# Nanobody mutations against a Holophaga antibiotic biosynthesis monooxygenase

Target, a Holophaga antibiotic biosynthesis monooxygenase (possibly one domain of it): MIAIVANLHARPGEAPGLEAALRTMVRESCQEPGTLAYGFCREGDAFVVTEYYADESACKAHSEGPALKAFFGKAAPLLADAPVIFQAPLVDGFGFGAPKAH

Starting nanobody (VHH), 118 residues: QVQLVESGGGLVQAGGSLRLSCAASGSTISKYTMGWYRQAPGKERELVAAIITFIDFPYYADSVKGRFTISRDNAKNTVYLQMNSLKPEDTAVYYCAASDGARLKYYWGQGTQVTVSS

Here is the predicted structure of the unmutated complex.
């Protein structure tokens, strides 16, 4: 299992557009078989995305998928800085086996 | 932890090209999202281009899209910025940065001057 935490910052006034792009990303990621969980938080212009994948193959499928490419196409002009991303194997956790519903 | 050194800046005529290099030491660049930023005198630093770690995806500011290309060479531990069709408004100090998601911090180079004359 692979976990990702991504930190994004919107340019002043661009946070609503970034939120809309992330809401689309949530819907599209829900359709990906190996994506176990995908969600985000917002505080002002700061966003934190939390992502969980079944294995490295699932993580790679998401990284190369059309949903992420479309997301960066919309989000790129909205960002103040490059994303700050942590990715690692999950050491321990629970709650990842539930069926998805959207 | 990682040290970054930029090179390849200089004076160039409008419409010309430059290639910037960012050589890294002390760590491998594959661990970081690598970015190029620029700052003109009296202006805020702005993100120009980045290459996202783990997915090798390039990202560009609208003002440079189609003219600039970011790339990395993991064997040389180096990131490049190819700058084509340069304009006077591209004049700035260009900084290489590495973002470390584990430590929530950026590592910066000292910068390289790019001057585009009309």
């Amino acid at each position: 299992m692979i976990a990702i935490v991504a930190n994004l910052h919107a340019r002043p006034g661009e946070a609503p557009g970034l939120e809309a792009a992330l809401r689309t990303m949530v819907r599209e990621s829900c359709q990906e078989p190996g994506t176990l969980a995908y969600g985000f938080c917002r505080e002002g212009d700061a966003f934190v995305v939390t992502e969980y994948y079944a294995d490295e193959s699932a993580c790679k499928a998401h990284s190369e998928g059309p949903a992420l490419k479309a997301f960066f196409g919309k989000a790129a002009p909205l960002l103040a800085d490059a994303p700050v991303i942590f990715q690692a194997p999950l050491v321990d956790g629970f709650g990842f086996g539930a069926p998805k519903a959207h | 932890q990682v040290q970054l050194v930029e090179s390849g800046g200089g004076l160039v005529q409008a419409g010309g090209s430059l290639r910037l290099s960012c050589a890294a030491s002390g760590s491998t660049i594959s661990k970081y999202t690598m970015g190029w930023y620029r700052q003109a005198p009296g202006k805020e630093r702005e993100l120009v281009a980045a290459i996202i770690t783990f997915i090798d995806f390039p990202y560009y500011a609208d003002s440079v899209k189609g003219r600039f290309t970011i790339s990395r060479d993991n064997a040389k531990n180096t990131v490049y910025l190819q700058m084509n069709s340069l304009k006077p408004e591209d004049t700035a100090v260009y900084y290489c940065a590495a973002s470390d998601g584990a430590r929530l911090k950026y590592y910066w180079g000292q910068g390289t001057q790019v001057t585009v004359s009309s």

The site on the target included a helical face around Phe72 and Ala76, a loop from Leu79 to Pro83, and a strand from Val84 to Gln87. The nanobody's CDR2 lay against the helix and strand, framework residues Tyr37 and Leu47 met the loop, and CDR3 touched both loop and strand. Numbering is sequential along each chain, without an antibody scheme.

All structures and binding effects here are model predictions, and experiments might show otherwise.

## Round 1: Gly101→Met

Gly101→Met, in CDR3, greatly reduced predicted binding. The glycine had only grazed target Val84, Ile85 and Phe86, and with methionine the complex could not be modelled confidently. There may have been no room for a long side chain so near the strand.

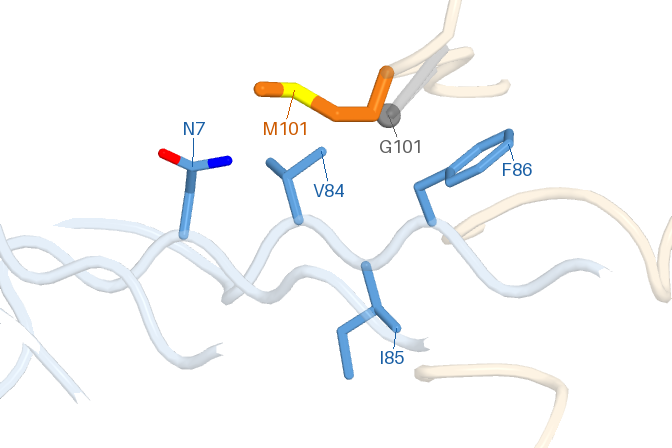
Gly101→Met beside target Val84, Ile85 and Phe86, with the old side chain gray, the new one orange and target residues blue. Throughout, dashed lines are the polar contacts of just the one model drawn; some don't hold up in repeat predictions, and the text doesn't count them.

## Round 2: Gly101→Thr

With Gly101→Thr, the modelled interface deteriorated sharply. Light contact with the target strand again gave way to an uncertain placement. Threonine is shorter and more polar than methionine, so the loop may have depended on glycine's minimal size or backbone freedom.

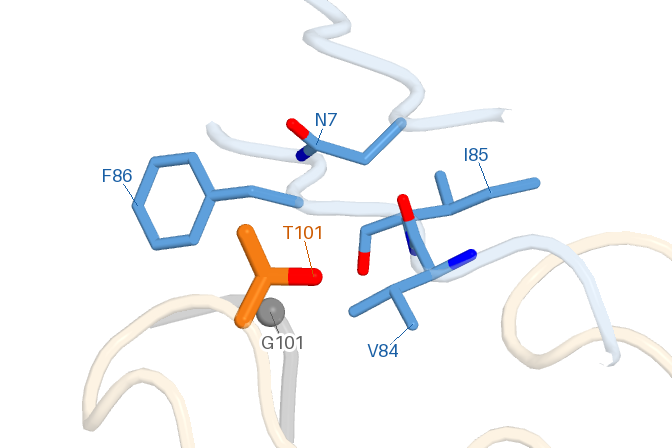
Gly101→Thr with target Asn7, Val84, Ile85 and Phe86.

## Round 3: Tyr59→Phe and Gly101→Ser

Together, Tyr59→Phe in CDR2 and Gly101→Ser underperformed in silico. Tyr59 had rested against target Ala76 and Leu79, but the mutant gave no reliable arrangement to inspect. The earlier results at 101 cast suspicion on serine, although the loss of the tyrosine hydroxyl could also have contributed. The starting nanobody remained the best design so far.

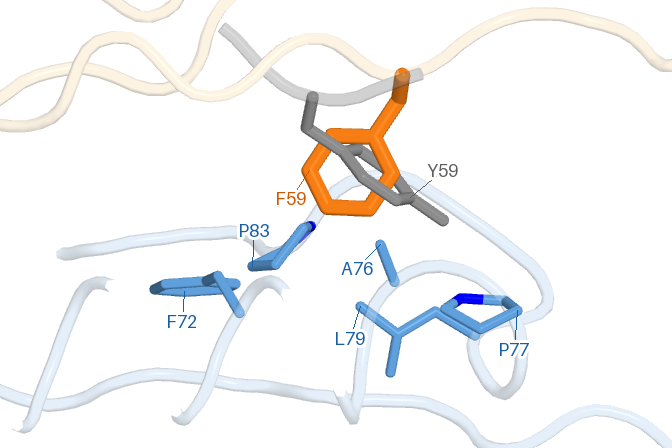
Tyr59→Phe near target Phe72, Ala76 and Leu79.

## Round 4: Ala50→Met and Tyr106→Arg

The modelled interaction got much stronger with Ala50→Met in CDR2 and Tyr106→Arg in CDR3, and both were carried forward. Alanine had scarcely reached target Ala82, whereas methionine packed against Ala82 and Pro83. Arg106 kept the tyrosine's hydrogen bond to the target Ala82 backbone and exchanged packing on Val84 for packing and a salt bridge with Asp81.

Nanobody Tyr37 also gained a hydrogen bond to target Asp81, while nanobody Ser99 lost its bond to the target Pro83 backbone. Pairing the acidic residue and filling nonpolar space were both plausible benefits, which this round could not separate.

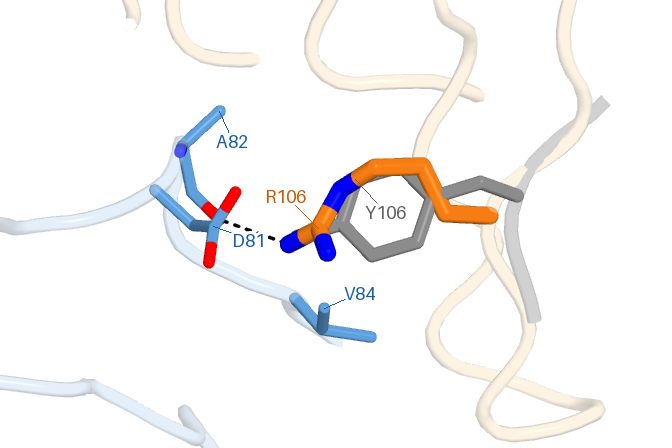
Tyr106→Arg with target Asp81, Ala82 and Val84.

## Round 5: Thr53→Ile and Phe57→Tyr

Predicted binding was improved by the CDR2 pair Thr53→Ile and Phe57→Tyr, which joined the best design so far. Position 53 packed on target Ile85 before and after, and isoleucine may have been a better match for that nonpolar neighbour. Phe57 had leaned on target Lys69, but Tyr57 made no consistent contact in this model, and nanobody Phe54 lost its packing on target Ile85. The contacts did not clearly explain the gain or assign it to either mutation.

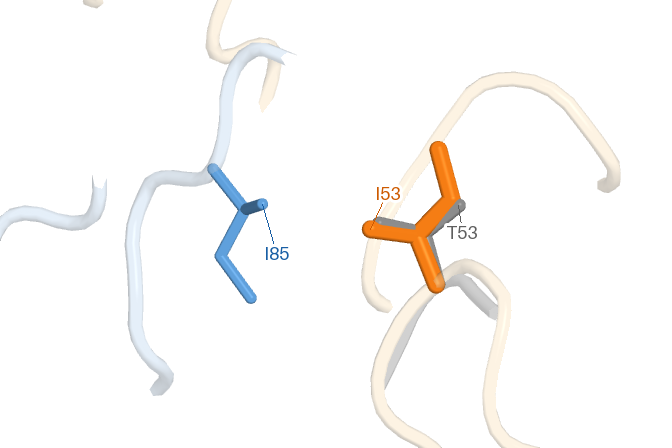
Thr53→Ile beside target Ile85.

## Round 6: Tyr59→Gly

The modelled interface improved with Tyr59→Gly, and the mutation was kept. The tyrosine had covered target Phe72, Gly73 and Ala76, while glycine only brushed Phe72 and Ala76. Elsewhere, nanobody Met50 left target Pro83 and reached Phe72 and Leu79, and nanobody Leu47 gained target Ala80. Removing the ring may have let the two surfaces settle together more comfortably.

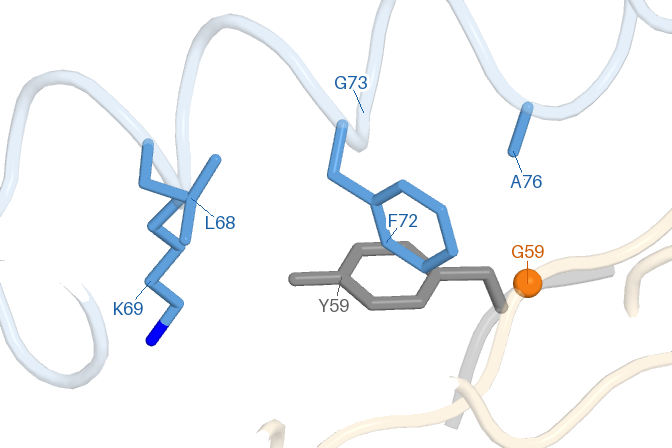
Tyr59→Gly facing target Phe72, Gly73 and Ala76.

## Round 7: Ser99→Trp

Ser99→Trp, in CDR3, was expected to hurt binding. Serine had barely met target Ala82, Pro83 and Val84. Tryptophan packed on Ala82 and Val84, and nanobody Thr33 picked up contacts with target Ala82 and Pro83, including a backbone hydrogen bond. However, nanobody Tyr37, Leu47 and Ile52 lost packing on target Asp81, Ala82 and Pro83, respectively. The bulky ring probably shifted the target loop out of a better fit.

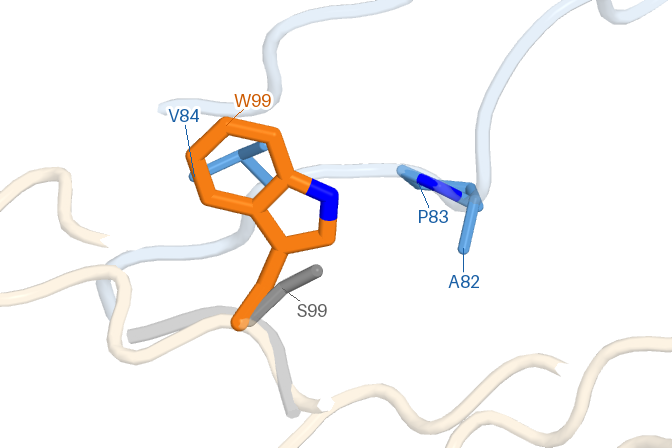
Ser99→Trp with target Ala82, Pro83 and Val84.

## Round 8: Met50→Thr

Met50→Thr left predicted binding essentially unchanged, so methionine stayed. It had spanned target Phe72, Ala76, Leu79 and Ala82, of which threonine retained only Phe72. New packing elsewhere, such as nanobody Thr33 on target Pro83, may have compensated. Methionine's reach seemed dispensable in this background, which pointed indirectly to Arg106 as the larger contributor in round 4.

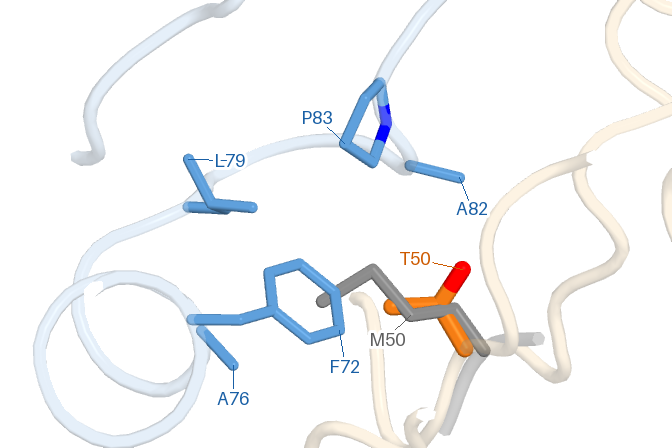
Met50→Thr among target Phe72, Ala76, Leu79 and Ala82.

## Round 9: Phe54→Asn and Gly59→Leu

The combination of Phe54→Asn and Gly59→Leu performed about as well in silico as the best design so far, and was not kept. Asn54 replaced aromatic packing on target Gln87 with a hydrogen bond, a reasonable exchange beside a polar amide. Leu59 packed on target Phe72 and Ala76, while nanobody Met50 withdrew from target Phe72 and Leu79. Nanobody Asp56 also came near the like-charged target Glu64. Gains and losses may have cancelled.

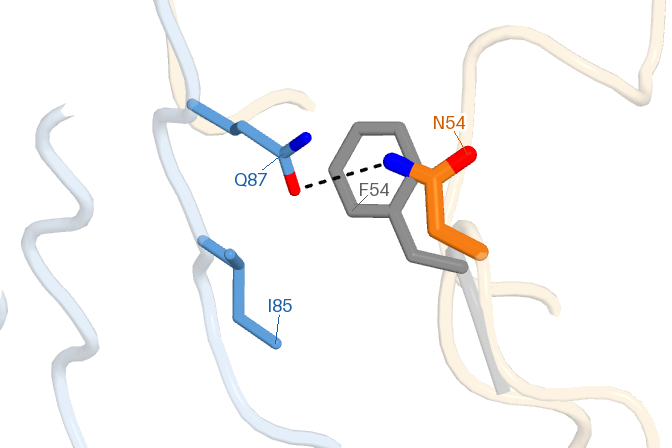
Phe54→Asn with target Ile85 and Gln87.

## Round 10: Tyr57→Ser

Tyr57→Ser was expected neither to help nor to hurt, and tyrosine was retained. In the best design so far, Tyr57 now packed on target Lys69 and Phe72 and hydrogen-bonded to the Lys69 backbone. Serine merely grazed Phe72, so those interactions apparently added little net benefit.

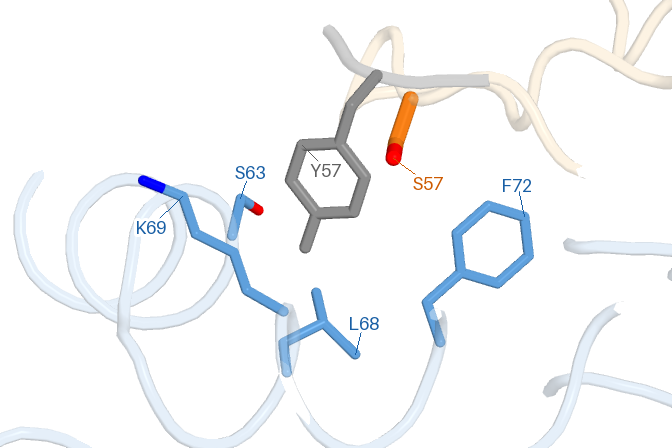
Tyr57→Ser near target Lys69 and Phe72.

## Round 11: Ala102→Val and Leu104→Val

The modelled interface held steady with Ala102→Val and Leu104→Val in CDR3, and neither was adopted. Val102 packed on target Phe86 as alanine had. Leu104 had lightly touched target Asn7 and Val84, and valine kept only the faint Val84 contact. Both swaps preserved nonpolar character and reached nothing new, which fitted the outcome.

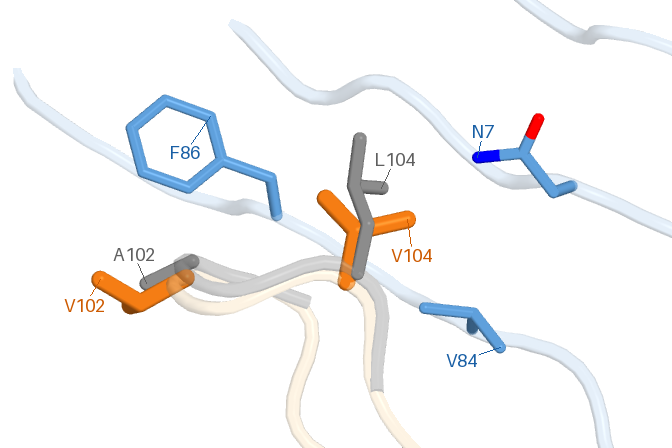
Ala102→Val and Leu104→Val with target Asn7, Val84 and Phe86.

## Round 12: Gly101→Val

Gly101→Val made the modelled interaction much weaker. Valine did pack against target Val84, Ile85 and Phe86, which glycine had only skimmed, so the contacts alone did not explain the loss. Together with the methionine, threonine and serine variants, the result suggested that a side chain here crowded the strand or strained CDR3.

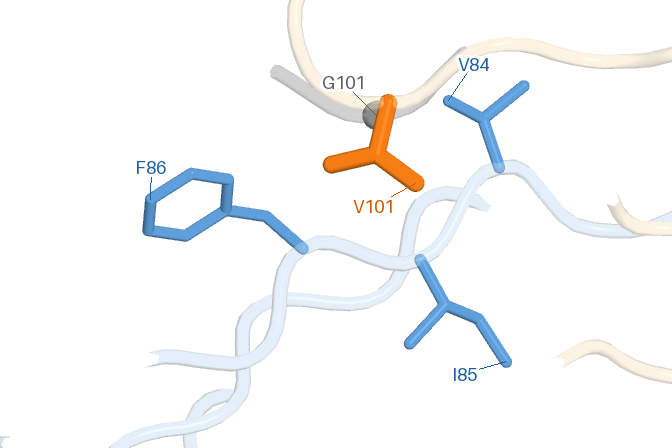
Gly101→Val against target Val84, Ile85 and Phe86.

## Round 13: Tyr57→Phe and Gly59→Tyr

Restoring the starting residues with Tyr57→Phe and Gly59→Tyr reduced predicted binding. Phe57 lost the tyrosine's hold on target Lys69 and Phe72. Tyr59 packed on target Phe72 and Ala76, and the contacts that nanobody Met50 and Leu47 had gained in round 6 disappeared. Since Tyr59→Gly alone had been favorable and position 57 had tolerated serine, the ring at 59 was the likelier cause.

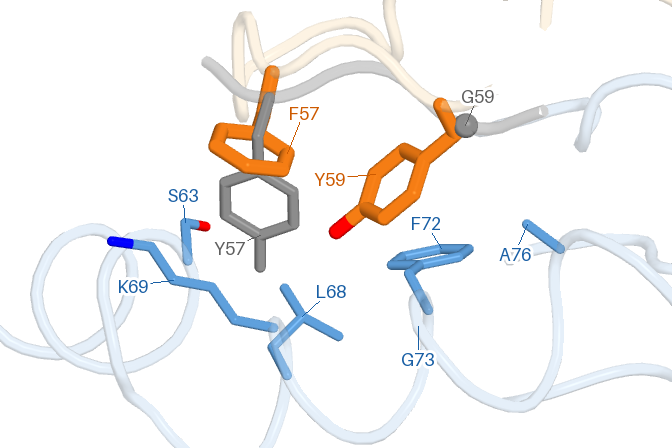
Gly59→Tyr and Tyr57→Phe along target Lys69, Phe72, Gly73 and Ala76.

## Round 14: Gly59→Leu and Leu104→Ile

Gly59→Leu with Leu104→Ile made no appreciable difference to predicted binding, and the best design so far stood. Ile104, like leucine, hardly touched target Val84. Leu59 again packed on target Phe72 and Ala76, as nanobody Met50 moved from target Phe72 and Leu79 to Pro83. Tyrosine had caused a similar shift, so its cost may have come from the ring's size or rigidity more than from moving Met50.

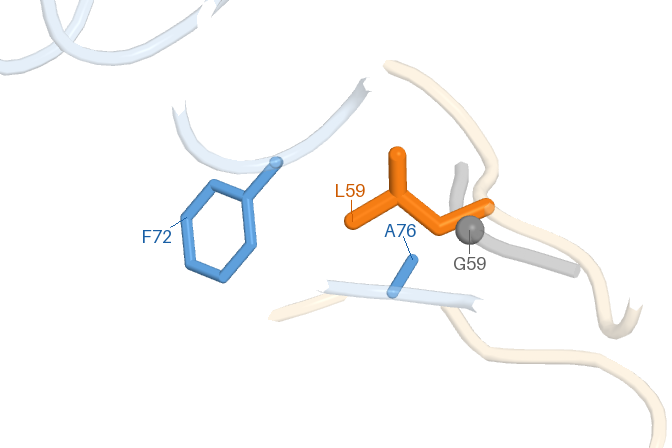
Gly59→Leu beside target Phe72 and Ala76.

## Round 15: Tyr57→Asp

After Tyr57→Asp, the modelled interaction was about as strong as before, and the mutation was set aside. Aspartate gave up the tyrosine's packing and hydrogen bond, only brushing target Lys69 and Phe72, and formed no salt bridge with the lysine. Nanobody Asp56 also approached target Glu64. As with serine, position 57 appeared permissive.

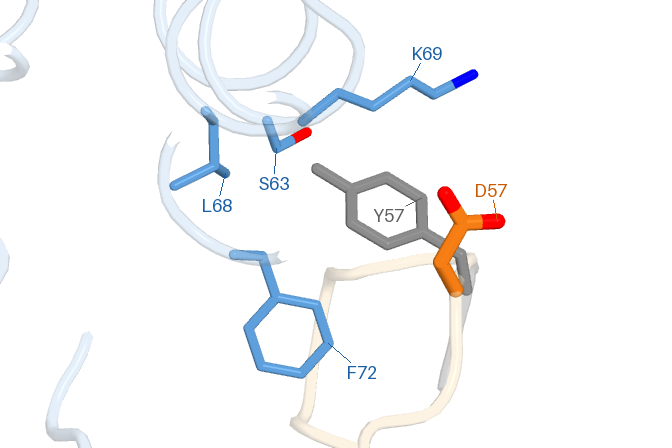
Tyr57→Asp near target Lys69 and Phe72.

## Round 16: Ala102→Tyr

Predicted binding stayed level with Ala102→Tyr, so alanine remained. Tyrosine kept the packing on target Phe86, extended it to Gln87 and hydrogen-bonded to the Gln87 backbone, while nanobody Phe54 regained target Ile85. There was evidently room for a ring, but why the added contacts brought no benefit was unclear.

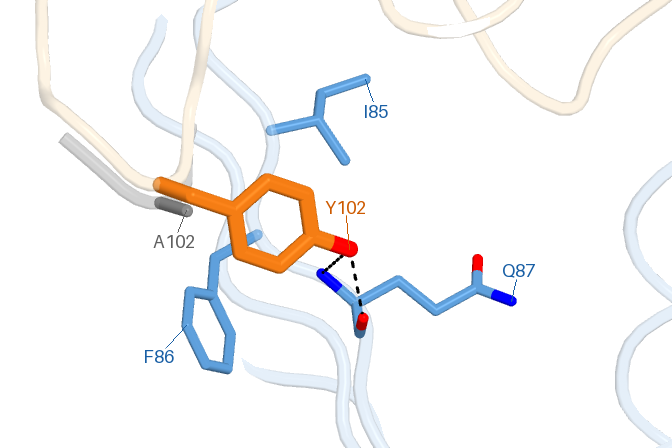
Ala102→Tyr with target Ile85, Phe86 and Gln87.

## Round 17: Phe54→Trp and Gly59→Leu

Phe54→Trp paired with Gly59→Leu underperformed by a wide margin in silico. Trp54 packed on target Gln87 as phenylalanine had, and Leu59 packed on target Phe72 without Ala76. Nanobody Met50 lost target Phe72 and Leu79, and nanobody Ile55 slid from target Leu68 to Ser63. Leu59 had appeared in two neutral pairs, so tryptophan was the stronger suspect, perhaps because its bulk displaced CDR2.

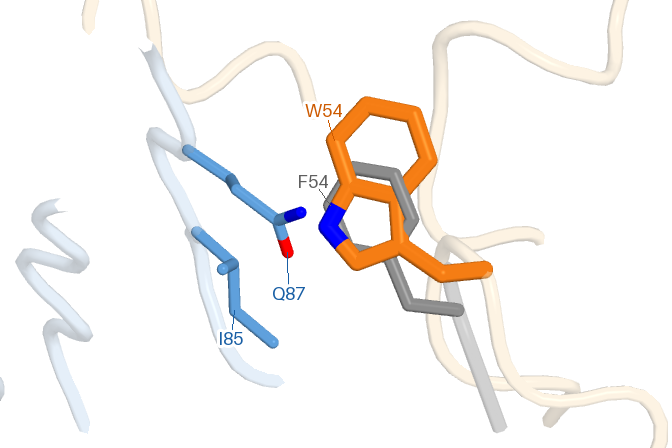
Phe54→Trp with target Ile85 and Gln87.

## Round 18: Ser99→Arg and Leu104→Thr

The modelled interface deteriorated greatly with Ser99→Arg and Leu104→Thr. Where serine had made only glancing contact, Arg99 formed a salt bridge with target Asp81, hydrogen-bonded to the Ala82 backbone and packed on Val84. Thr104 lost the leucine's light touch on the target.

As with Trp99, nanobody Thr33 engaged the target loop while nanobody Tyr37, Leu47 and Ile52 lost packing on it. That repeated pattern implicated bulk at 99, although a cost from the polar Thr104 could not be excluded.

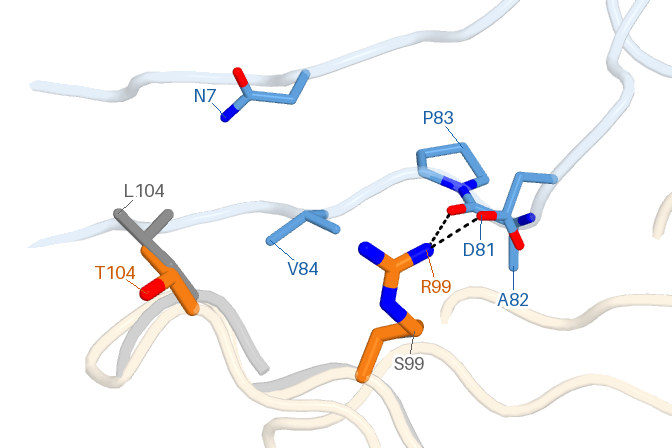
Ser99→Arg and Leu104→Thr with target Asp81, Ala82, Pro83 and Val84.

## The final design

The best design overall came from round 6 and carried Ala50→Met, Thr53→Ile, Phe57→Tyr, Tyr59→Gly and Tyr106→Arg. Its interface was modelled with confidence, and its predicted binding was greatly improved over the start.

Final sequence: QVQLVESGGGLVQAGGSLRLSCAASGSTISKYTMGWYRQAPGKERELVAMIIIFIDYPGYADSVKGRFTISRDNAKNTVYLQMNSLKPEDTAVYYCAASDGARLKRYWGQGTQVTVSS

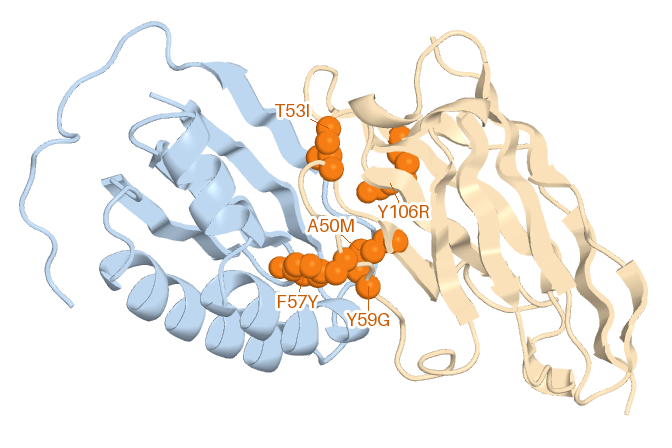
The whole final complex, with the target pale blue, the nanobody pale orange and the side chains that differ from the start as orange spheres.

## What this target wants from a binder

The predictions favored a close fit around target Asp81 and Ala82. Nanobody Arg106 supplied a positive charge and Tyr37 a hydrogen-bonding hydroxyl for Asp81, and both bonded to the Ala82 backbone, with Leu47 packed alongside. Nonpolar CDR2 side chains covered the neighbouring surface: nanobody Met50 and Ile52 on target Phe72, Ile53 on target Ile85, and Ile55 on target Leu68. Arg106 and Ile53 each arrived in a pair of mutations, so their individual value remained an inference.

The models also favored leaving some nanobody positions small: glycine at 101, serine at 99 and glycine at 59, where leucine seemed tolerable in paired changes. There was more freedom at 57, which accepted serine or aspartate, at 102, which accepted tyrosine, and at 50, which accepted threonine. Position 104 appeared to accept other aliphatic residues, and 54 appeared able to meet target Gln87 with either phenylalanine or asparagine.

The predictions argued against a side chain at 101, bulk at 99, tyrosine at 59 and probably tryptophan at 54. Extra packing, or even a new salt bridge, did not ensure better predicted binding, particularly when the existing fit around the target loop was disturbed.